User: The target is an HTH cro/C1-type domain-containing protein: MKLNIEKAKSLRKKRGYSQAYVGDYLGYSTKSAYSQLESGKRQPSIYRLGLLSKLYDVTVDELVEG

The starting nanobody, numbered sequentially along its chain, is: QLQLVESGGGLVQPGGSLRLSCEASGSTFDDYEFAWYRQAPGKQRELVAWISDGGRTGYADSVKGRFTISRDNAKNTVYLQMNSLRPEDTAIYYCAASDEDAEDANYHWGKGTPVTVSS

Folding the sequences together gives this model.
Amino acid sequence: MKLNIEKAKSLRKKRGYSQAYVGDYLGYSTKSAYSQLESGKRQPSIYRLGLLSKLYDVTVDELVEG
Amino acid sequence: QLQLVESGGGLVQPGGSLRLSCEASGSTFDDYEFAWYRQAPGKQRELVAWISDGGRTGYADSVKGRFTISRDNAKNTVYLQMNSLRPEDTAIYYCAASDEDAEDANYHWGKGTPVTVSS
Repeated sequence: MKLNIEKAKSLRKKRGYSQAYVGDYLGYSTKSAYSQLESGKRQPSIYRLGLLSKLYDVTVDELVEG
Repeated sequence: QLQLVESGGGLVQPGGSLRLSCEASGSTFDDYEFAWYRQAPGKQRELVAWISDGGRTGYADSVKGRFTISRDNAKNTVYLQMNSLRPEDTAIYYCAASDEDAEDANYHWGKGTPVTVSS
């Protein structure tokens, strides 16, 4: 299983969140860490996946594919 | 492959305590980050607590001050100490793990251990 990048982008944009805002919520120290997540160069840890599901108000199953 | 087996769930009265265990079998326990999730009937699975490979911890607001996550790398085991339990803590509790640096993220889930808080 891996993050569904297109779903994650869609949910962030639907909420009007910047990448910087989401990266900060997930506890990343740099803006580029979250942008790497949306480009597929980084996979979120199991707890950051859970934080993301909470922020976007979706299940973790909706955030992953495969 | 990492396998996770939860134990310690059961029936407990409000105000009681339980300690959940998650035993991991695999060669790289120390490199994994772990989390406890729970799923109540009719609700989505939610993050409860987490612990990094370096031992840093975090908690959902709903359990902060009542639950404590810990790890014992010598026993390849993660614990969730649950105190002051409430009926709303009733759920199936899942242990989960990941290695953050993998290009092919591997999310590992246990089968869950049921916890019922009821008089």

Advisor: The structures and binding effects here are model predictions, so experiments might show something different.

User: Does binding get worse or better with the Glu33→Ala variant?

Advisor: Much better, most likely. In CDR1, Glu33 only grazes the target's Ser45, Ile46 and Tyr47, whereas alanine packs against Tyr47. The binder's Glu100 also gains a hydrogen bond to that tyrosine. A small nonpolar group probably suits the ring better than a long acid does. This becomes the best design so far.

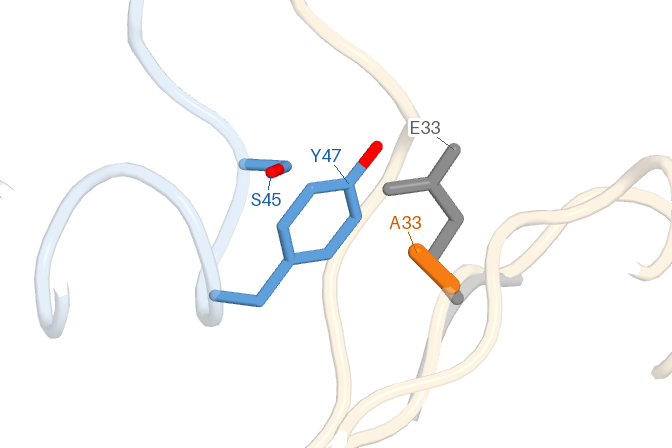
Glu33→Ala beside target Ser45 and Tyr47, with the old side chain gray, the new one orange and target residues blue. Each close-up shows one of several predicted models, with close polar atoms joined by dashes; the description keeps to bonds found in a majority of the models.

User: Would adding Asp101→Arg disrupt binding?

Advisor: Yes, predicted binding weakens. Asp101 in CDR3 forms salt bridges with the target's Arg42 and Arg48, and hydrogen bonds with its Tyr28 and Ser45 backbone. Arginine holds no lasting contact, plausibly because this positive patch repels it. Asp101 stays.

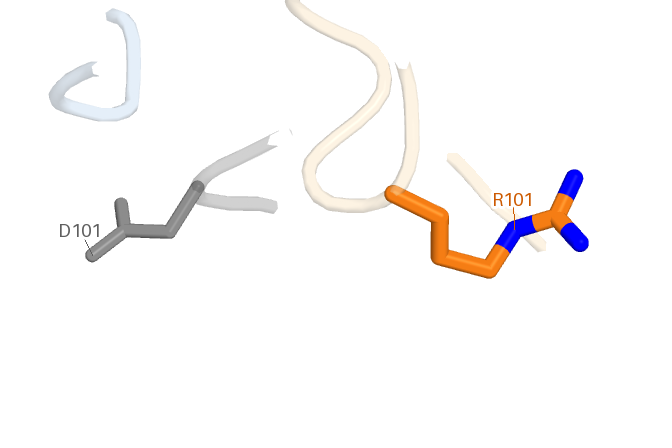
Asp101→Arg, with the old binder laid onto the new pose.

User: If we make Ala33→Trp/Glu100→Phe, do we lose affinity?

Advisor: Yes, predicted affinity falls sharply. Both original residues lie against target Tyr47, and Glu100 in CDR3 also pairs with target Arg48. The variant cannot be placed reliably, so crowding and lost charge are only possible explanations. Neither edit is kept.

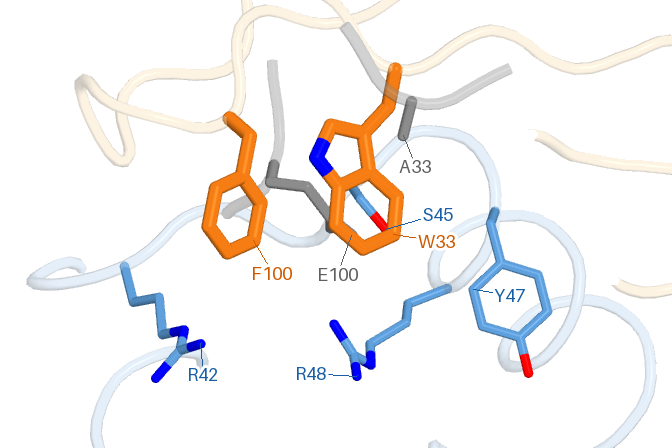
Ala33→Trp/Glu100→Phe with target Arg42, Ser45, Tyr47 and Arg48.

User: Is binding worse or better with Ala33→Val/Ser52→Thr?

Advisor: Better, most likely. Valine keeps the packing against target Tyr47, and threonine in CDR2 now rests on that ring, which serine hardly reaches. The extra methyl groups may enclose it more snugly, although the binder's Glu100 loses its hold there. The edits share the credit, and both enter the best design so far.

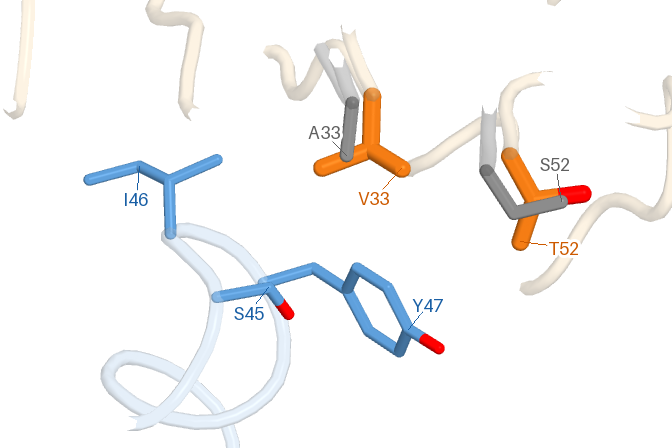
Ala33→Val/Ser52→Thr with target Ser45, Ile46 and Tyr47.

User: Would Ser98→Asp/Glu100→Ser disrupt binding?

Advisor: Yes, severely, in the prediction. In CDR3, aspartate preserves Ser98's hydrogen bond to the backbone of target Ile46. However, Ser100 gives up the salt bridge to target Arg48, and the binder's Asp101 loses target Tyr28. Those losses, or a charge beside hydrophobic Ile46, could be responsible. Both edits are dropped.

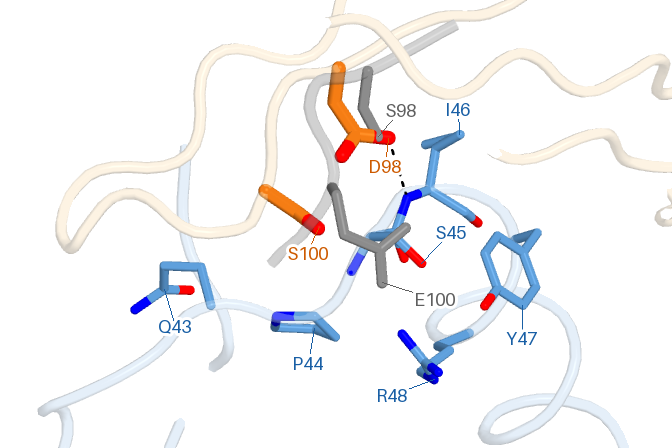
Ser98→Asp/Glu100→Ser with target residues including Ser45, Ile46 and Arg48.

User: If we make Tyr107→Met, do we lose affinity?

Advisor: Yes, computed affinity falls steeply. Tyr107 in CDR3 lies against the target's Met1, Ile46 and Leu49 and hydrogen-bonds to its Pro44 backbone. Methionine has neither ring nor hydroxyl, which may explain the drop, though its modelled complex is uncertain. Tyrosine stays.

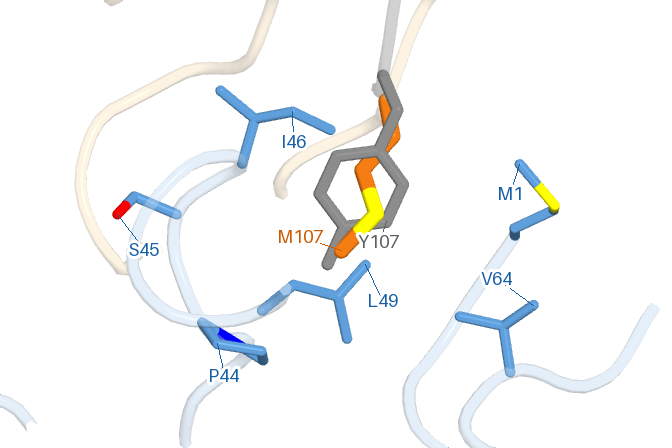
Tyr107→Met with target residues including Met1, Pro44, Ile46 and Leu49.

User: Does binding get worse or better with Thr52→Gln/Ser98→Gly?

Advisor: Worse, most likely. Glutamine still packs against target Tyr47 and adds a hydrogen bond, but glycine loses serine's bond to the backbone of target Ile46. That loss, perhaps with a floppier loop, may outweigh the gain. The pair is set aside.

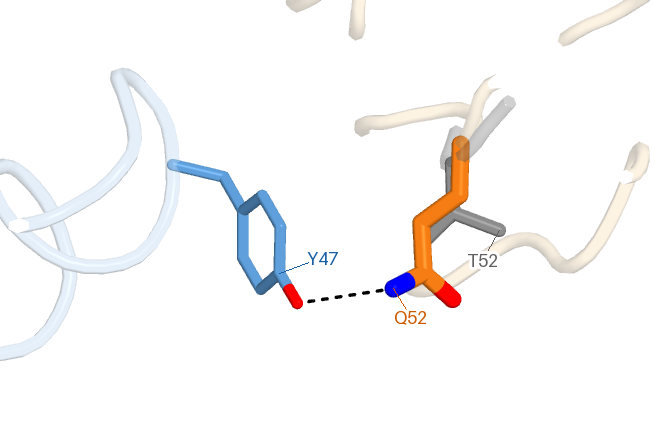
The Thr52→Gln edit beside target Tyr47.

User: Would Asp101→Lys/Ala105→Ser disrupt binding?

Advisor: Yes, binding is expected to weaken. Lysine keeps none of aspartate's contacts, including the salt bridge to target Arg48. Further along CDR3, Ala105 rests on target Gln43, which serine only brushes. The result echoes arginine at 101, suggesting that positive charge is unwelcome, though serine may contribute. Neither is kept.

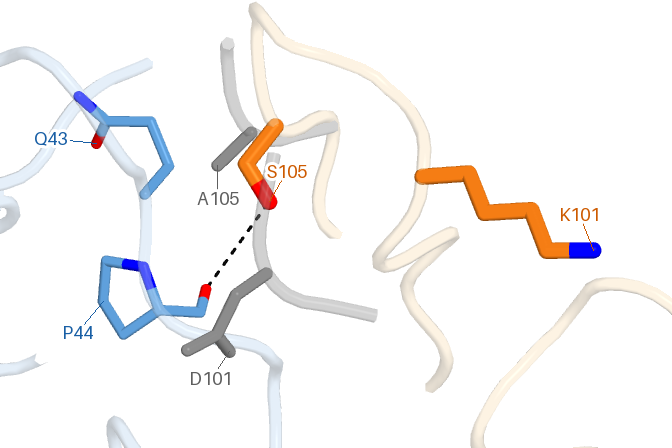
Asp101→Lys/Ala105→Ser with target Gln43 and Pro44, the old binder laid onto the new pose.

User: If we make Asp99→Ser, do we lose affinity?

Advisor: No, predicted affinity is about the same. Either residue at this CDR3 position only skims target Ser45, so the charge appears to contribute little. The best design so far keeps Asp99.

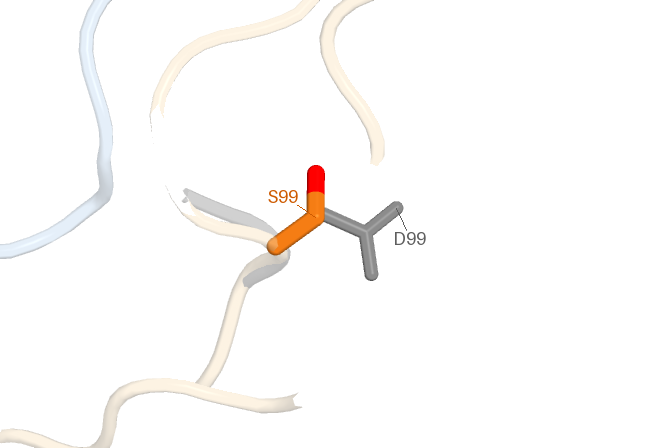
A close-up of Asp99→Ser.

User: Is binding worse or better with Asp101→Gly/Glu103→Leu?

Advisor: Much worse, most likely, and the binder sits differently. Glu103 in CDR3 hardly meets the target, while leucine packs against its Met1, Lys2, Pro44 and Leu49. Glycine, however, forfeits aspartate's hydrogen bonds and salt bridge, and the new packing apparently cannot compensate. Both edits are dropped.

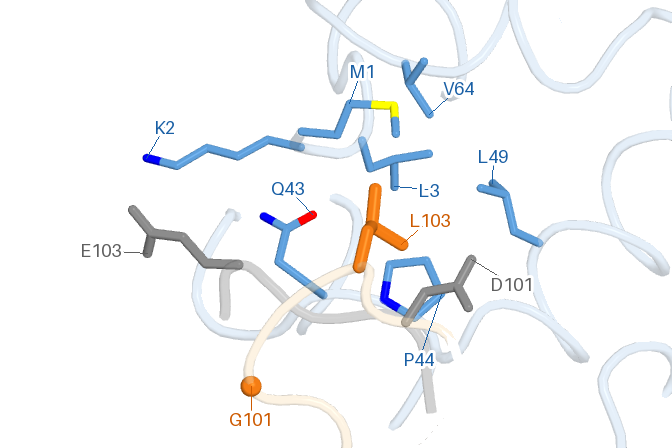
Asp101→Gly/Glu103→Leu with target residues including Met1, Lys2, Pro44 and Leu49, the old binder laid onto the new pose.

User: Would Ala35→Val/Thr52→Met disrupt binding?

Advisor: Yes, predicted binding is badly disrupted. Ala35 in CDR1 lightly touches target Ile46 and Tyr47, and Thr52 packs against the latter. Larger residues might crowd this spot, but there is no dependable structure to show it. Ala35 and Thr52 remain.

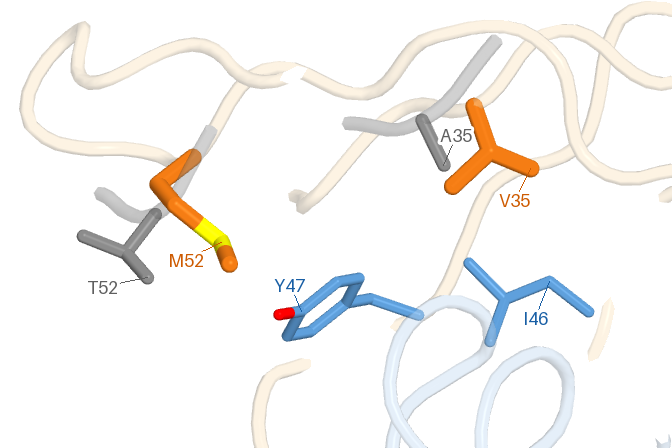
Ala35→Val/Thr52→Met with target Ile46 and Tyr47.

User: If we make Trp50→Leu, do we lose affinity?

Advisor: Yes, a large loss is predicted. Trp50 in CDR2 covers target Tyr47 and Leu51. Leucine is also hydrophobic but probably too small to replace that broad ring, although the variant's placement is uncertain. Tryptophan stays.

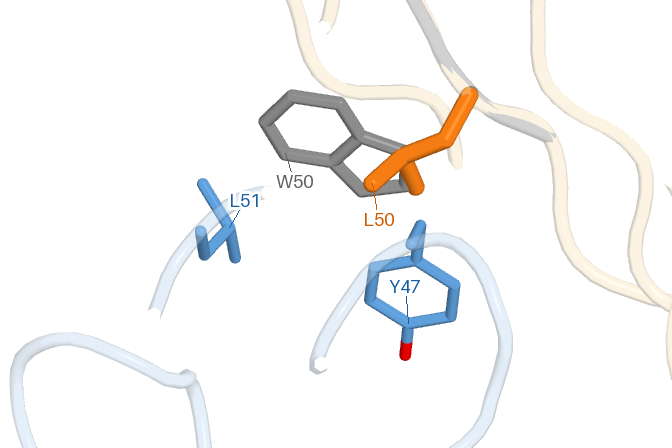
Trp50→Leu with target Tyr47 and Leu51, the variant laid onto the earlier design's pose.

User: Does binding get worse or better with Ser98→Val/Glu100→Phe?

Advisor: Far worse, most likely. The edits remove the hydroxyl beside the backbone of target Ile46 and the acid paired with target Arg48. Nonpolar side chains presumably cannot serve these polar partners, but no reliable complex emerges to confirm that. Neither carries forward.

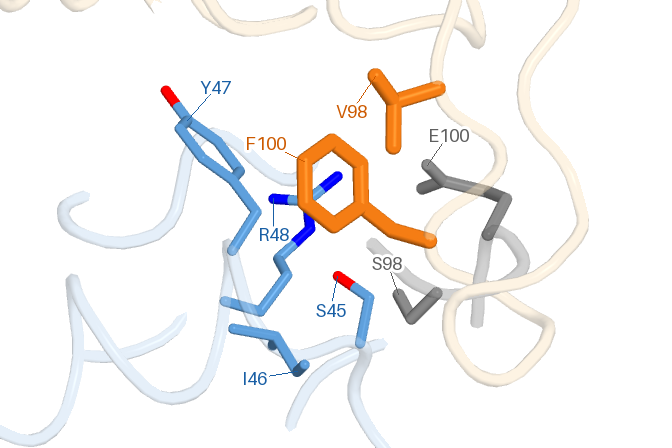
Ser98→Val/Glu100→Phe with target Ser45, Ile46, Tyr47 and Arg48.

User: Would Ala97→Phe/Ala102→Thr disrupt binding?

Advisor: Yes, modelled binding suffers greatly. Yet in CDR3, position 97 still only grazes target Ile46, and 102 keeps its backbone hydrogen bond with target Gln43. The contacts do not explain the result. Both alanines stay.

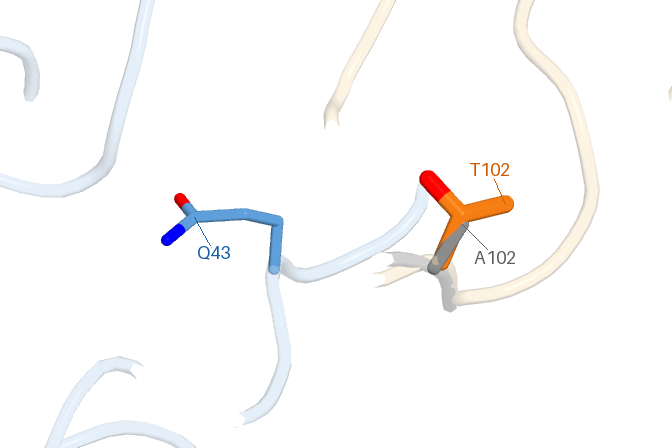
The Ala102→Thr edit beside target Gln43.

User: If we make Tyr107→Val, do we lose affinity?

Advisor: Yes, predicted affinity drops heavily. Valine still reaches the target's Ile46 but loses its Met1, Leu49 and Pro44 backbone. Together with the methionine variant, this suggests that hydrophobicity alone cannot replace tyrosine's reach and hydrogen bonding. Tyr107 is retained.

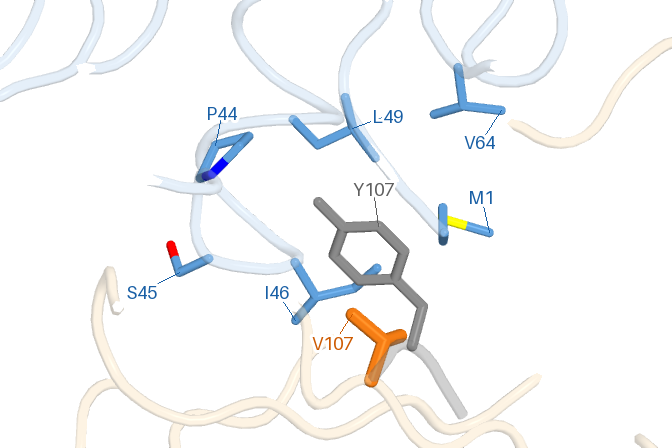
Tyr107→Val with target residues including Met1, Pro44, Ile46 and Leu49.

User: Is binding worse or better with Ser98→Arg/Tyr107→Thr?

Advisor: Much worse, most likely. Both original residues touch target Ile46 and hydrogen-bond to the target's backbone. Arginine may be too long and threonine too short, but the modelled arrangement is too uncertain to tell. The pair is dropped.

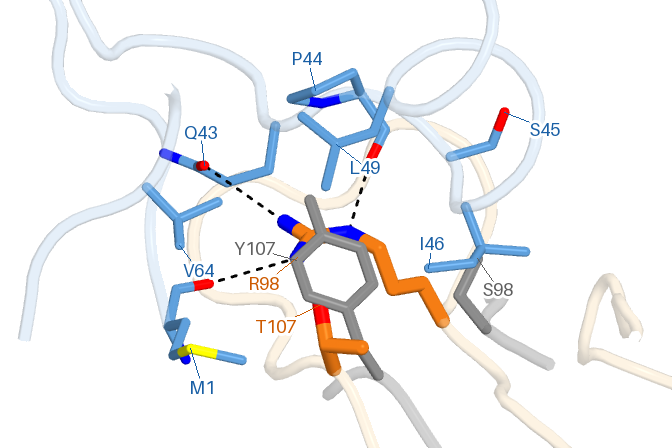
Ser98→Arg/Tyr107→Thr with target residues including Pro44, Ile46 and Leu49.

User: Would Asp99→Tyr disrupt binding?

Advisor: No, it is predicted to enhance binding. Tyrosine, like aspartate, scarcely meets target Ser45, but the binder's neighboring Glu100 regains its hydrogen bond and packing with target Tyr47. Since serine here changes little, the benefit may come from tyrosine shaping the loop rather than from removing charge. This edit is kept.

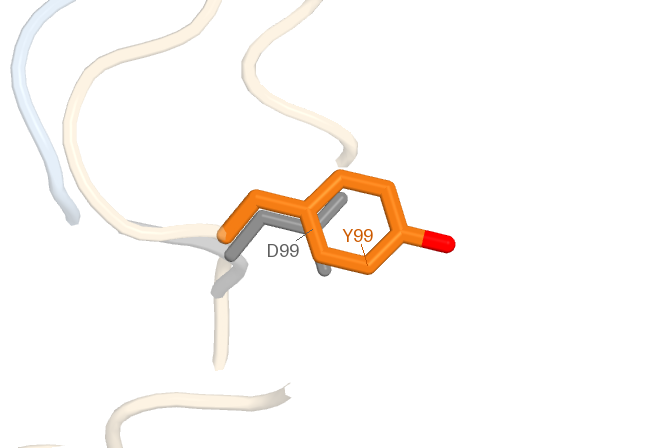
A close-up of Asp99→Tyr.

User: Which design is best overall?

Advisor: The one carrying Glu33→Val/Ser52→Thr/Asp99→Tyr, which has a confidently modelled interface and is predicted to bind far better than the start: QLQLVESGGGLVQPGGSLRLSCEASGSTFDDYVFAWYRQAPGKQRELVAWITDGGRTGYADSVKGRFTISRDNAKNTVYLQMNSLRPEDTAIYYCAASYEDAEDANYHWGKGTPVTVSS

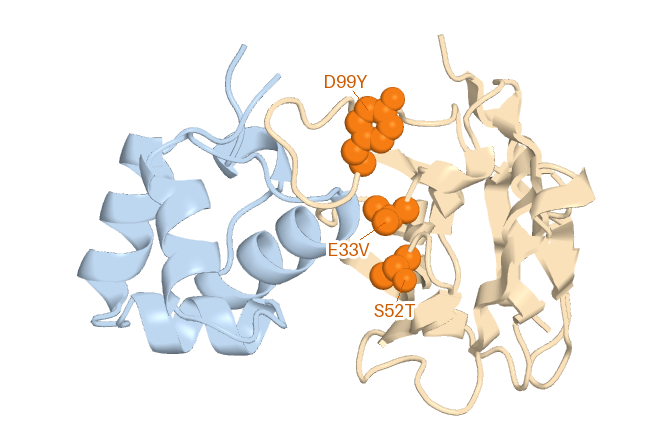
The whole final complex, with the target pale blue, the binder pale orange and side chains that differ from the start as orange spheres.

User: What does this target want from a binder?

Advisor: The predictions favor close packing around the target's helical Ile46 and Tyr47. On the binder, that means a small nonpolar residue at 33, threonine at 52 and tryptophan at 50 around the tyrosine. Against the isoleucine, they favor Ser98 and Tyr107, which also hydrogen-bond to the target's backbone. The framework's Tyr37, Leu47 and Trp109 extend this surface, though no variant tests them.

They also favor acids at binder positions 100 and 101, facing target Arg48, and tyrosine at 99, apparently for indirect support. They disfavor glutamate at 33, positive charge at 101 and smaller aliphatic replacements for Trp50 or Tyr107. On the less direct evidence of paired edits, they also argue against replacing Ser98 or Glu100, or adding bulk at 35 or 97.